The target, a toxin from bacteria of the Terrabacteria group, had this sequence: MRGDLYRFKAPTDARGHEQPGGHYAVVVQSDDLPLSTWIIAPTSTGRRAASFRPEIDIAGTKTRVLVEQLTVIDPQRRLGEFVGRLTGSELAAIDTALVAVLGLD

The starting design, a 65-residue minibinder, had this sequence: SLRQYALFKELAGQFPPGDQKIIFAFVIRELRKIDNGLDRSEFTRMSKKVLQELRAKLKIQIANN

Folding the sequences together gives this model.
């Protein structure tokens, strides 16, 4: 659900900007409606810090959630292993970043 | 909610057509709830803005009924 972390599926067909292993998807919106797709934000360790890129901890490894890069995906096609859930404070930081990125402040 | 509407608006073209129809039906239903519970002048202004933005993003004619 919201705040869940997944690995991306290994790329078996080229999808352009997909990165190999170590990148995760943060679920931003799922299951509120009978939609076939989820809204996710990818993570990255290589992108510069920004206030709209909250830092999270995945099994002891720090990474940034690229909230400005929201994407609609088919979870059955794009998402692999569930790896955990954001803490309440991490999810609150995501929500704050969403407000800024969507211009709701 | 406002965040949910903003997410659907921002990403509208990325949804498949079936999901777009579900999103439109949801938005219309939520607007009708606000009309029943809010001052009519504020509802009219808010719903007009929301519908105009969705039409611009999705290029789909929104049903009135």
């Amino acid at each position: 659900m919201r705040g869940d972390l997944y690995r991306f599926k290994a790329p078996t067909d080229a999808r352009g900007h997909e990165q190999p292993g170590g990148h995760y998807a943060v679920v931003v919106q799922s299951d509120d409606l009978p939609l076939s797709t989820w809204i996710i934000a990818p993570t990255s360790t290589g992108r510069r810090a920004a206030s709209f890129r909250p830092e999270i901890d995945i099994a002891g490894t720090k990474t940034r959630v690229l909230v400005e890069q929201l994407t609609v995906i088919d979870p059955q096609r794009r998402l692999g292993e569930f790896v955990g859930r954001l803490t309440g404070s991490e999810l609150a930081a995501i929500d704050t970043a969403l407000v800024a990125v969507l211009g709701l402040d | 909610s406002l965040r949910q509407y903003a997410l659907f608006k921002e990403l509208a073209g990325q949804f498949p057509p079936g999901d777009q129809k579900i999103i439109f039906a949801f938005v219309i239903r939520e607007l009708r709830k606000i009309d029943n519970g809010l001052d009519r002048s504020e509802f009219t202004r808010m719903s007009k803005k929301v519908l105009q933005e969705l039409r611009a993003k999705l290029k789909i004619q929104i049903a009135n009924n």

The site comprised a target loop running through Gln29 to Thr37, a nonpolar patch around Ile39, Leu70 and Val72, and a helix bearing Asp95 and Leu102. The binder met it with its first two helices and the loop between them. All structures and effects on binding were computed rather than measured. Each step applied one or two swaps to the running best, initially the starting design.

The first step swapped binder Leu11 to Phe and Ile22 to Val. Leu11 had rested on target Ile39, Leu70 and Val72, and Ile22 on target Pro34 and Leu35. The pair was strongly disfavored by the calculation. No reliable binding arrangement emerged; the ring may have crowded the patch, but neither swap could be blamed individually.

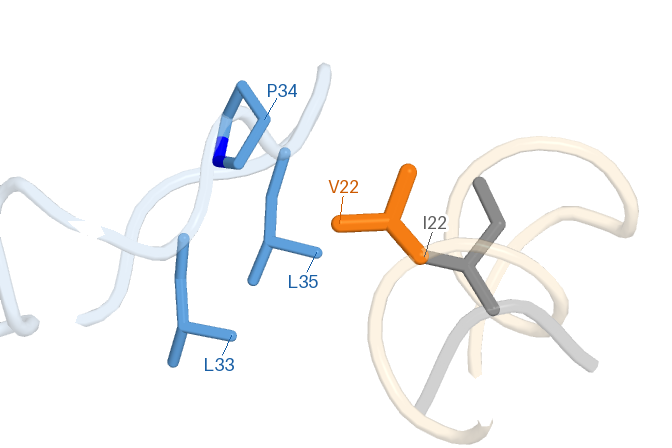
Binder Ile22 to Val is shown beside target Leu33, Pro34 and Leu35, with the old side chain gray, the new one orange and target residues blue. These views use one predicted model apiece and draw its polar contacts as dashes; the description keeps to bonds found in a majority of the models.

Binder Asp19 to Ile changed a residue that touched target Leu35 and hydrogen-bonded to the backbone and side chains of Ser36 and Thr37. The variant was predicted to bind far more weakly. Its placement became uncertain, probably because a hydrocarbon side chain cannot accept those hydrogen bonds.

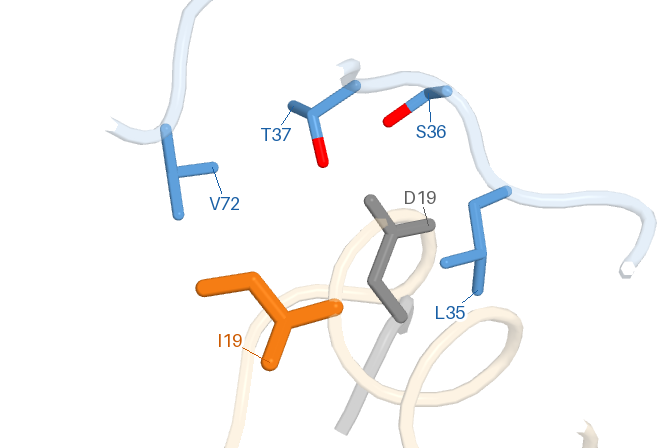
Binder Asp19 to Ile is overlaid on the earlier pose, with target Leu35, Ser36, Thr37 and Val72.

The next step combined binder Arg3 to Ile and Glu10 to Lys in the first helix. Arg3 had formed a salt bridge with target Asp95 while lying near the like-charged target Arg2; Glu10 had touched target Leu102. This design was predicted to bind more tightly and became the running best. Ile3 settled against target Leu98 and Val99, Lys10 retained the Leu102 contact, and binder Phe8 reached target Ile39. Nonpolar packing and reduced repulsion plausibly outweighed the lost salt bridge, although the swaps were not separated.

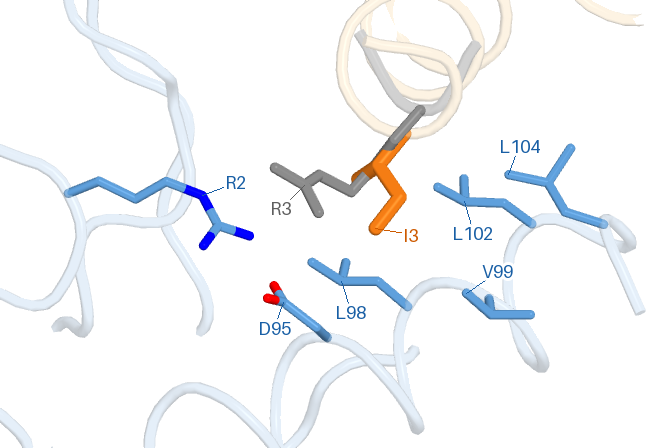
Binder Arg3 to Ile is shown with target Arg2, Asp95, Leu98, Val99, Leu102 and Leu104.

Binder Phe8 to Met and Phe15 to Val followed. Phe8 had lain against target Leu33, Leu35 and Ile39, and Phe15 against Ile39 and Val72. The calculation heavily disfavored the combination. It yielded no dependable complex, suggesting that at least one ring was needed to cover this nonpolar surface.

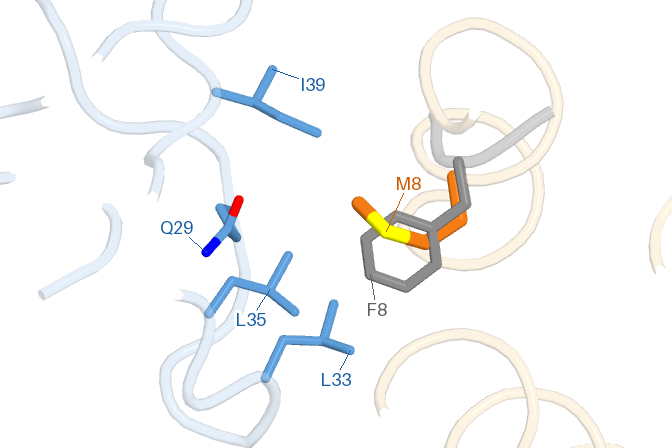
Binder Phe8 to Met appears with target Gln29, Leu33, Leu35 and Ile39.

In the fifth step, binder Leu7 to Ala accompanied Gln20 to Lys. Leu7 had contacted target Ile39, Leu70 and Leu102, whereas Gln20 had no consistent partner. Predicted binding was essentially unchanged, and the running best was retained. Ala7 only grazed Ile39 and Leu102, and Lys20 stayed unengaged. Binder Gln14 gained a hydrogen bond to target Thr71, while binder Phe8 lost target Leu35. The bulk of Leu7 seemed dispensable, at least in this pairing.

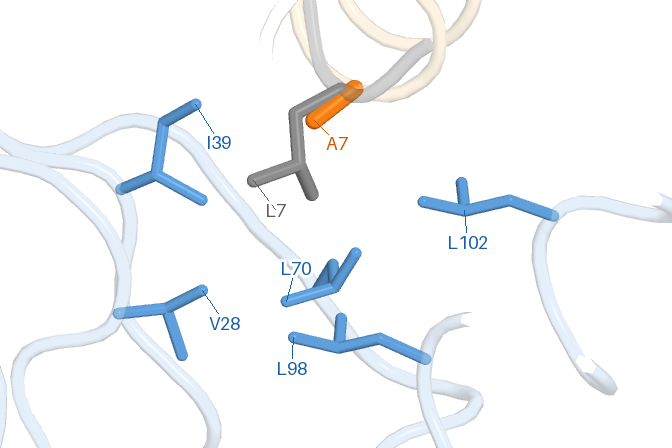
Binder Leu7 to Ala is drawn among target Val28, Ile39, Leu70, Leu98 and Leu102.

Binder Gln61 to Leu altered a third-helix position with no lasting target contact. The variant was predicted to bind more weakly. Leu61 was equally unengaged, and binder Gln4 gained contacts with target Val28, Gln29 and Ser30, so the contacts did not explain the decline.

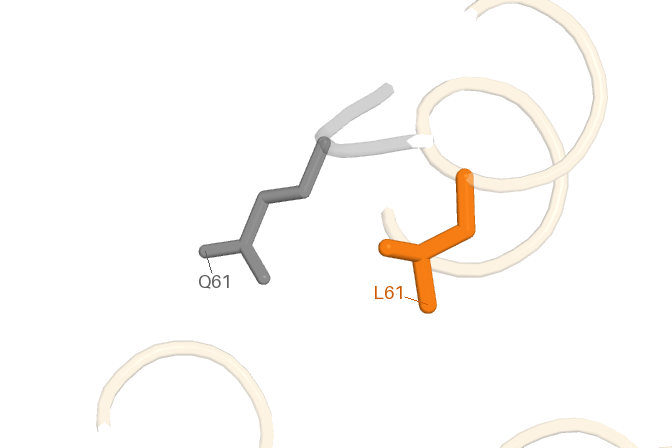
Binder Gln61 to Leu is shown with the old binder overlaid on the new pose and no target residue nearby.

Binder Arg40 to Lys exchanged positive side chains at a loop position that did not engage the target. The swap was favored by the calculation and carried forward. Lys40 found no regular partner either, leaving the gain unexplained.

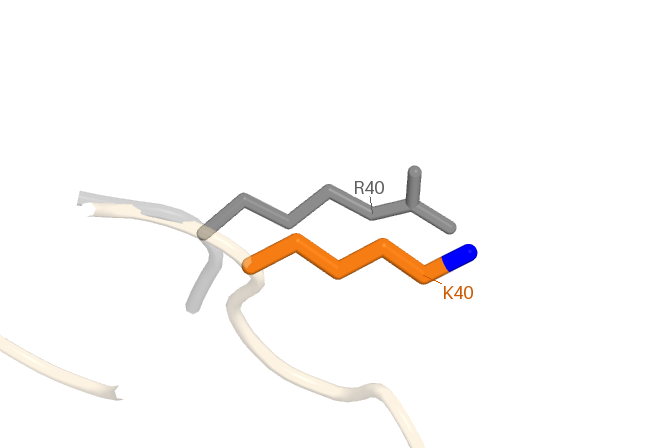
Binder Arg40 to Lys appears with no target residue close enough to draw.

The eighth step, binder Asp19 to Pro, replaced the hydrogen-bond partner of target Ser36 and Thr37. It was predicted to be severely damaging. The binder could not be placed reliably and, as with isoleucine, loss of the carboxylate was the likely cause.

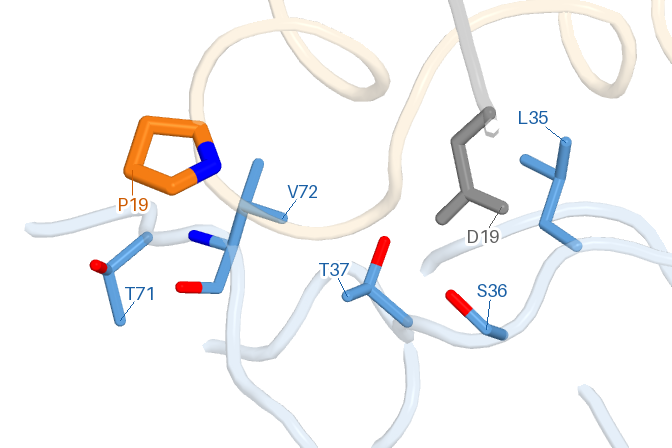
Binder Asp19 to Pro is overlaid on the earlier pose, with target Leu35, Ser36, Thr37, Thr71 and Val72.

Binder Ile22 to Lys changed the second-helix residue lying against target Pro34 and Leu35. The design was predicted to bind far more tightly and became the running best. Lys22 kept only the Leu35 contact, while binder Ile3 reached target Asp95, and binder Gln4 gained packing against target Gln29 and a hydrogen bond to the Ser30 backbone. Lysine may have suited this position by offering its carbon chain to Leu35 and its charge to water.

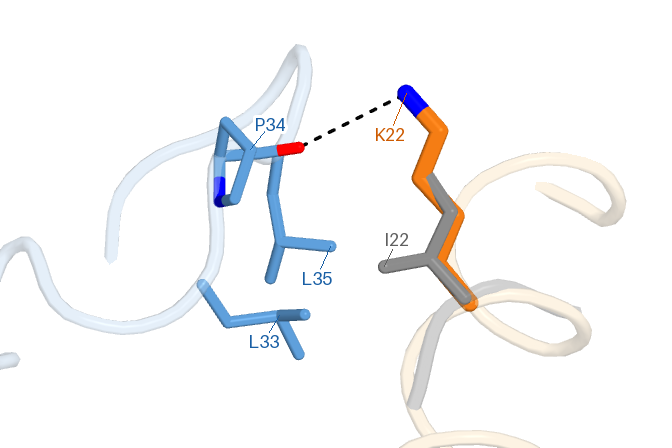
Binder Ile22 to Lys is shown beside target Leu33, Pro34 and Leu35.

Binder Gln14 to Lys was then paired with Asp19 to Tyr. Gln14 had hydrogen-bonded to target Thr71 and the Val72 backbone, and Asp19 to target Ser36 and Thr37. Much weaker binding was predicted. No convincing complex remained, and the earlier swaps at position 19 suggested that losing aspartate could have sufficed.

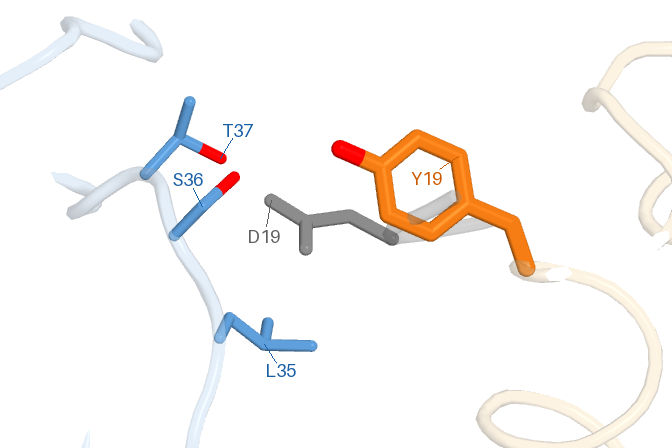
Binder Asp19 to Tyr is overlaid on the earlier pose, with target Leu35, Ser36 and Thr37.

The eleventh step joined binder Phe24 to Leu with Met46 to Arg. Phe24 had lacked a regular target contact, and Met46, in the third helix, had brushed target Leu104. The pair was predicted to be tolerated, with no clear gain, and was not kept. Leu24 remained unengaged, while Arg46 lay against Leu104 and hydrogen-bonded to its backbone, a bond perhaps offset by competition from water.

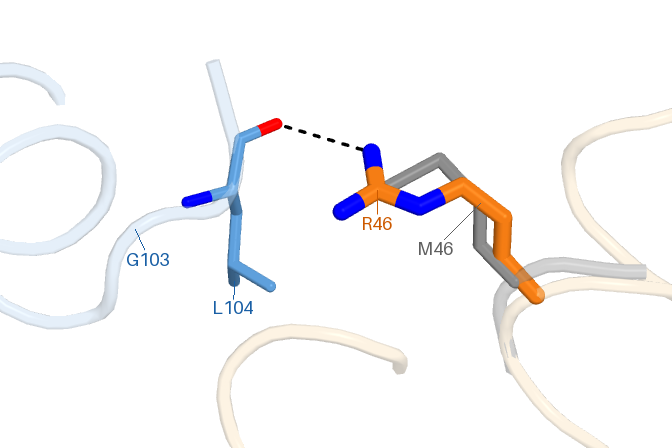
Binder Met46 to Arg appears with target Gly103 and Leu104.

Binder Gln4 to Thr replaced a residue that touched target Gln29 and hydrogen-bonded to the backbone and side chain of Ser30. The calculation strongly disfavored it. The binding mode became uncertain, possibly because the short, branched threonine could not reach the loop.

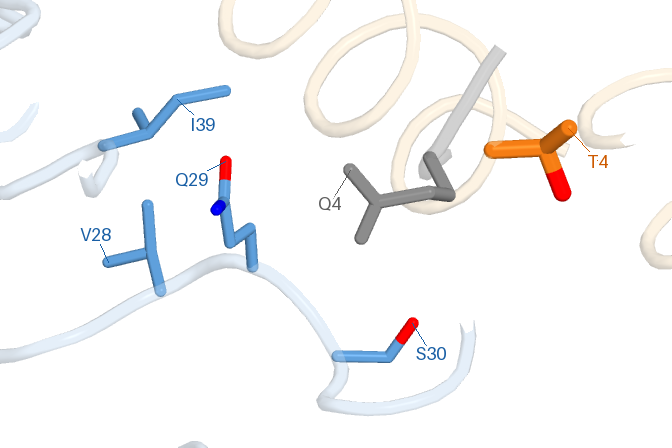
Binder Gln4 to Thr is overlaid on the earlier pose, with target Val28, Gln29, Ser30 and Ile39.

Binder Met46 to Arg recurred, now with Ile60 to Val. Met46 had only skimmed target Leu104, and Ile60 had no persistent partner. Predicted binding stayed about level, and the running best stood. Arg46 again bonded to the Leu104 backbone while Val60 stayed unengaged, supporting the inference that this bond added little.

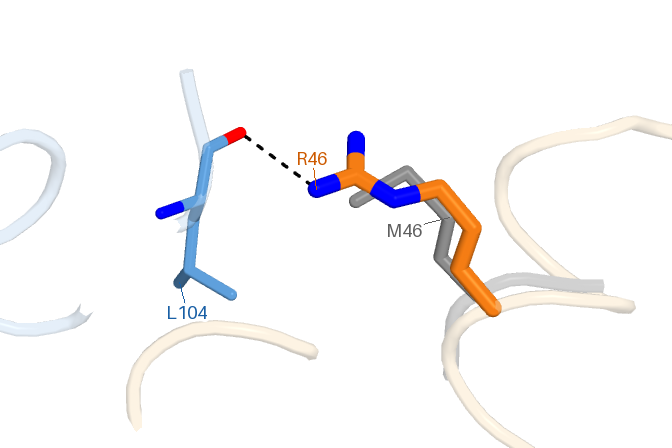
Binder Met46 to Arg is drawn next to target Leu104.

Next came binder Phe8 to Gln and Lys22 to Asn. Phe8 had covered target Leu33, Leu35 and Ile39, and Lys22 had shared Leu35. Together the swaps were predicted to be highly damaging. No trustworthy arrangement was found; smaller amide side chains probably matched this nonpolar surface poorly, though either swap could have been responsible.

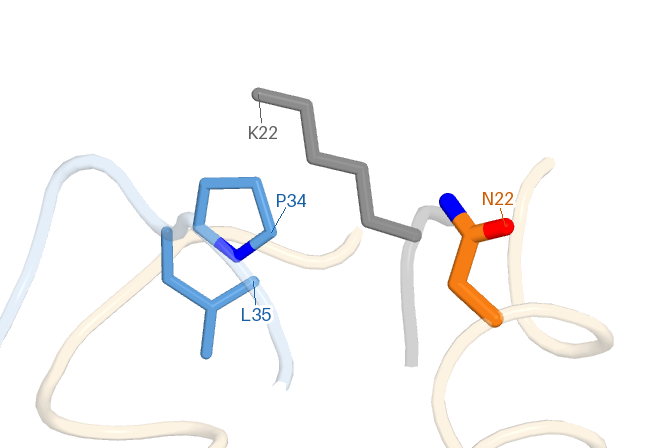
Binder Lys22 to Asn is overlaid on the earlier pose, with target Pro34 and Leu35.

The fifteenth step swapped binder Gln4 to His and Leu11 to Gly. Gln4 had engaged target Gln29 and Ser30, and Leu11 target Ile39, Leu70 and Val72. The variant was predicted to bind much more weakly. Its position was unresolved. Glycine removes packing and tends to loosen helices, but altered bonding at position 4 may also have contributed.

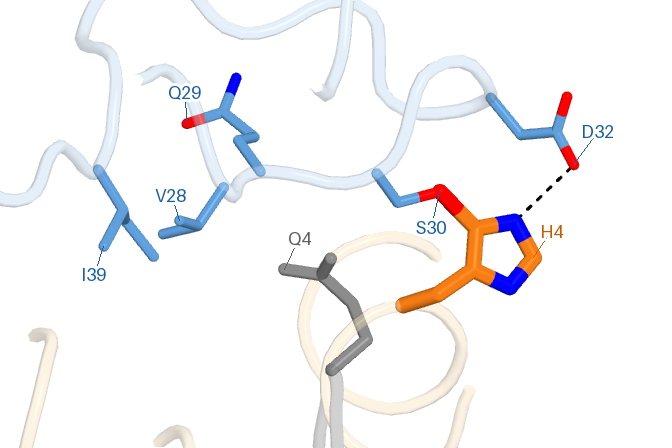
Binder Gln4 to His is shown with target Val28, Gln29, Ser30, Asp32 and Ile39.

Binder Leu38 to Pro changed a loop residue without sustained target contact. The swap was predicted to be roughly neutral and was not adopted. Pro38 also stayed out of the interface, and the loop presumably accommodated its restricted backbone.

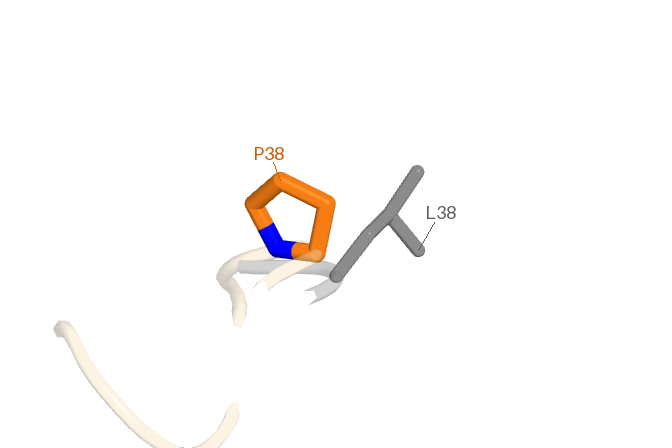
Binder Leu38 to Pro appears with no target residue in drawing range.

Binder Ile3 to Trp was combined with Gln14 to Tyr. Ile3 had sat against target Asp95, Leu98 and Val99, and Gln14 had bonded to target Thr71 and Val72. This pair was sharply disfavored by the calculation. No secure placement resulted, which could have reflected crowding by either ring or loss of the glutamine's hydrogen bonds.

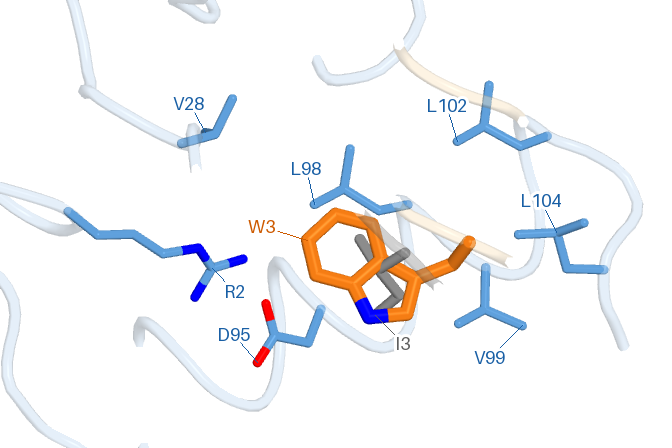
Binder Ile3 to Trp is drawn among target residues including Asp95, Leu98 and Val99.

Binder Leu11 to Val altered the side chain facing target Ile39, Leu70 and Val72. Binding was predicted to be far weaker. The complex was no longer well defined; with the phenylalanine and glycine variants, this suggested that the patch required leucine's reach and shape as well as its hydrophobicity.

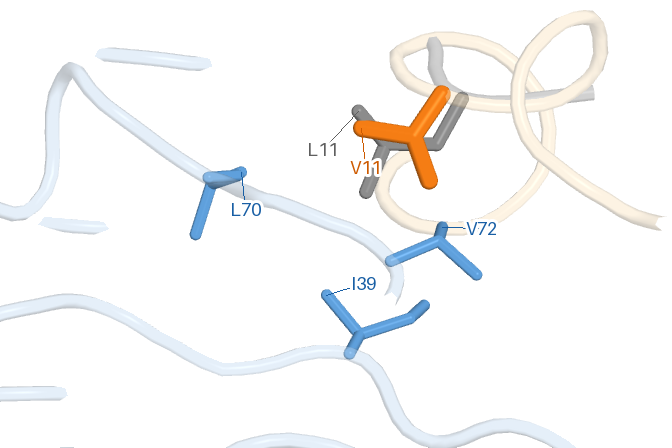
Binder Leu11 to Val is shown against target Ile39, Leu70 and Val72.

The best design overall carried Arg3 to Ile, Glu10 to Lys, Ile22 to Lys and Arg40 to Lys. It had a confidently modelled interface and was predicted to bind far more tightly than the start.

Its sequence was: SLIQYALFKKLAGQFPPGDQKKIFAFVIRELRKIDNGLDKSEFTRMSKKVLQELRAKLKIQIANN

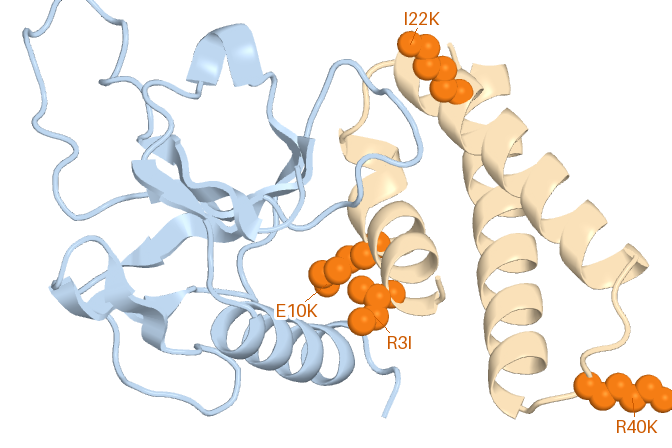
The final complex is shown with the target pale blue, the binder pale orange and side chains that differ from the start as orange spheres.

The predictions favored a nonpolar center bordered by hydrogen bonds. Binder Phe8, Leu11 and Phe15 covered the target surface around Leu35, Ile39, Leu70 and Val72. Around them, binder Asp19 bonded to target Ser36 and Thr37, Gln4 to target Ser30, and Gln14 to target Thr71 and Val72. Single swaps supported glutamine at binder position 4, leucine at 11, aspartate at 19 and lysine at 22, as well as lysine at 40 for reasons the contacts did not reveal. Evidence for the rings at 8 and 15, glutamine at 14, and isoleucine at 3 with lysine at 10 came only from paired swaps.

Extra contact with target Leu104 brought no evident predicted benefit. The calculations argued most clearly against putting a nonpolar residue in place of binder Asp19 or shortening Gln4 or Leu11, and more tentatively against removing the central aromatic rings or adding bulky ones at positions 3 and 14.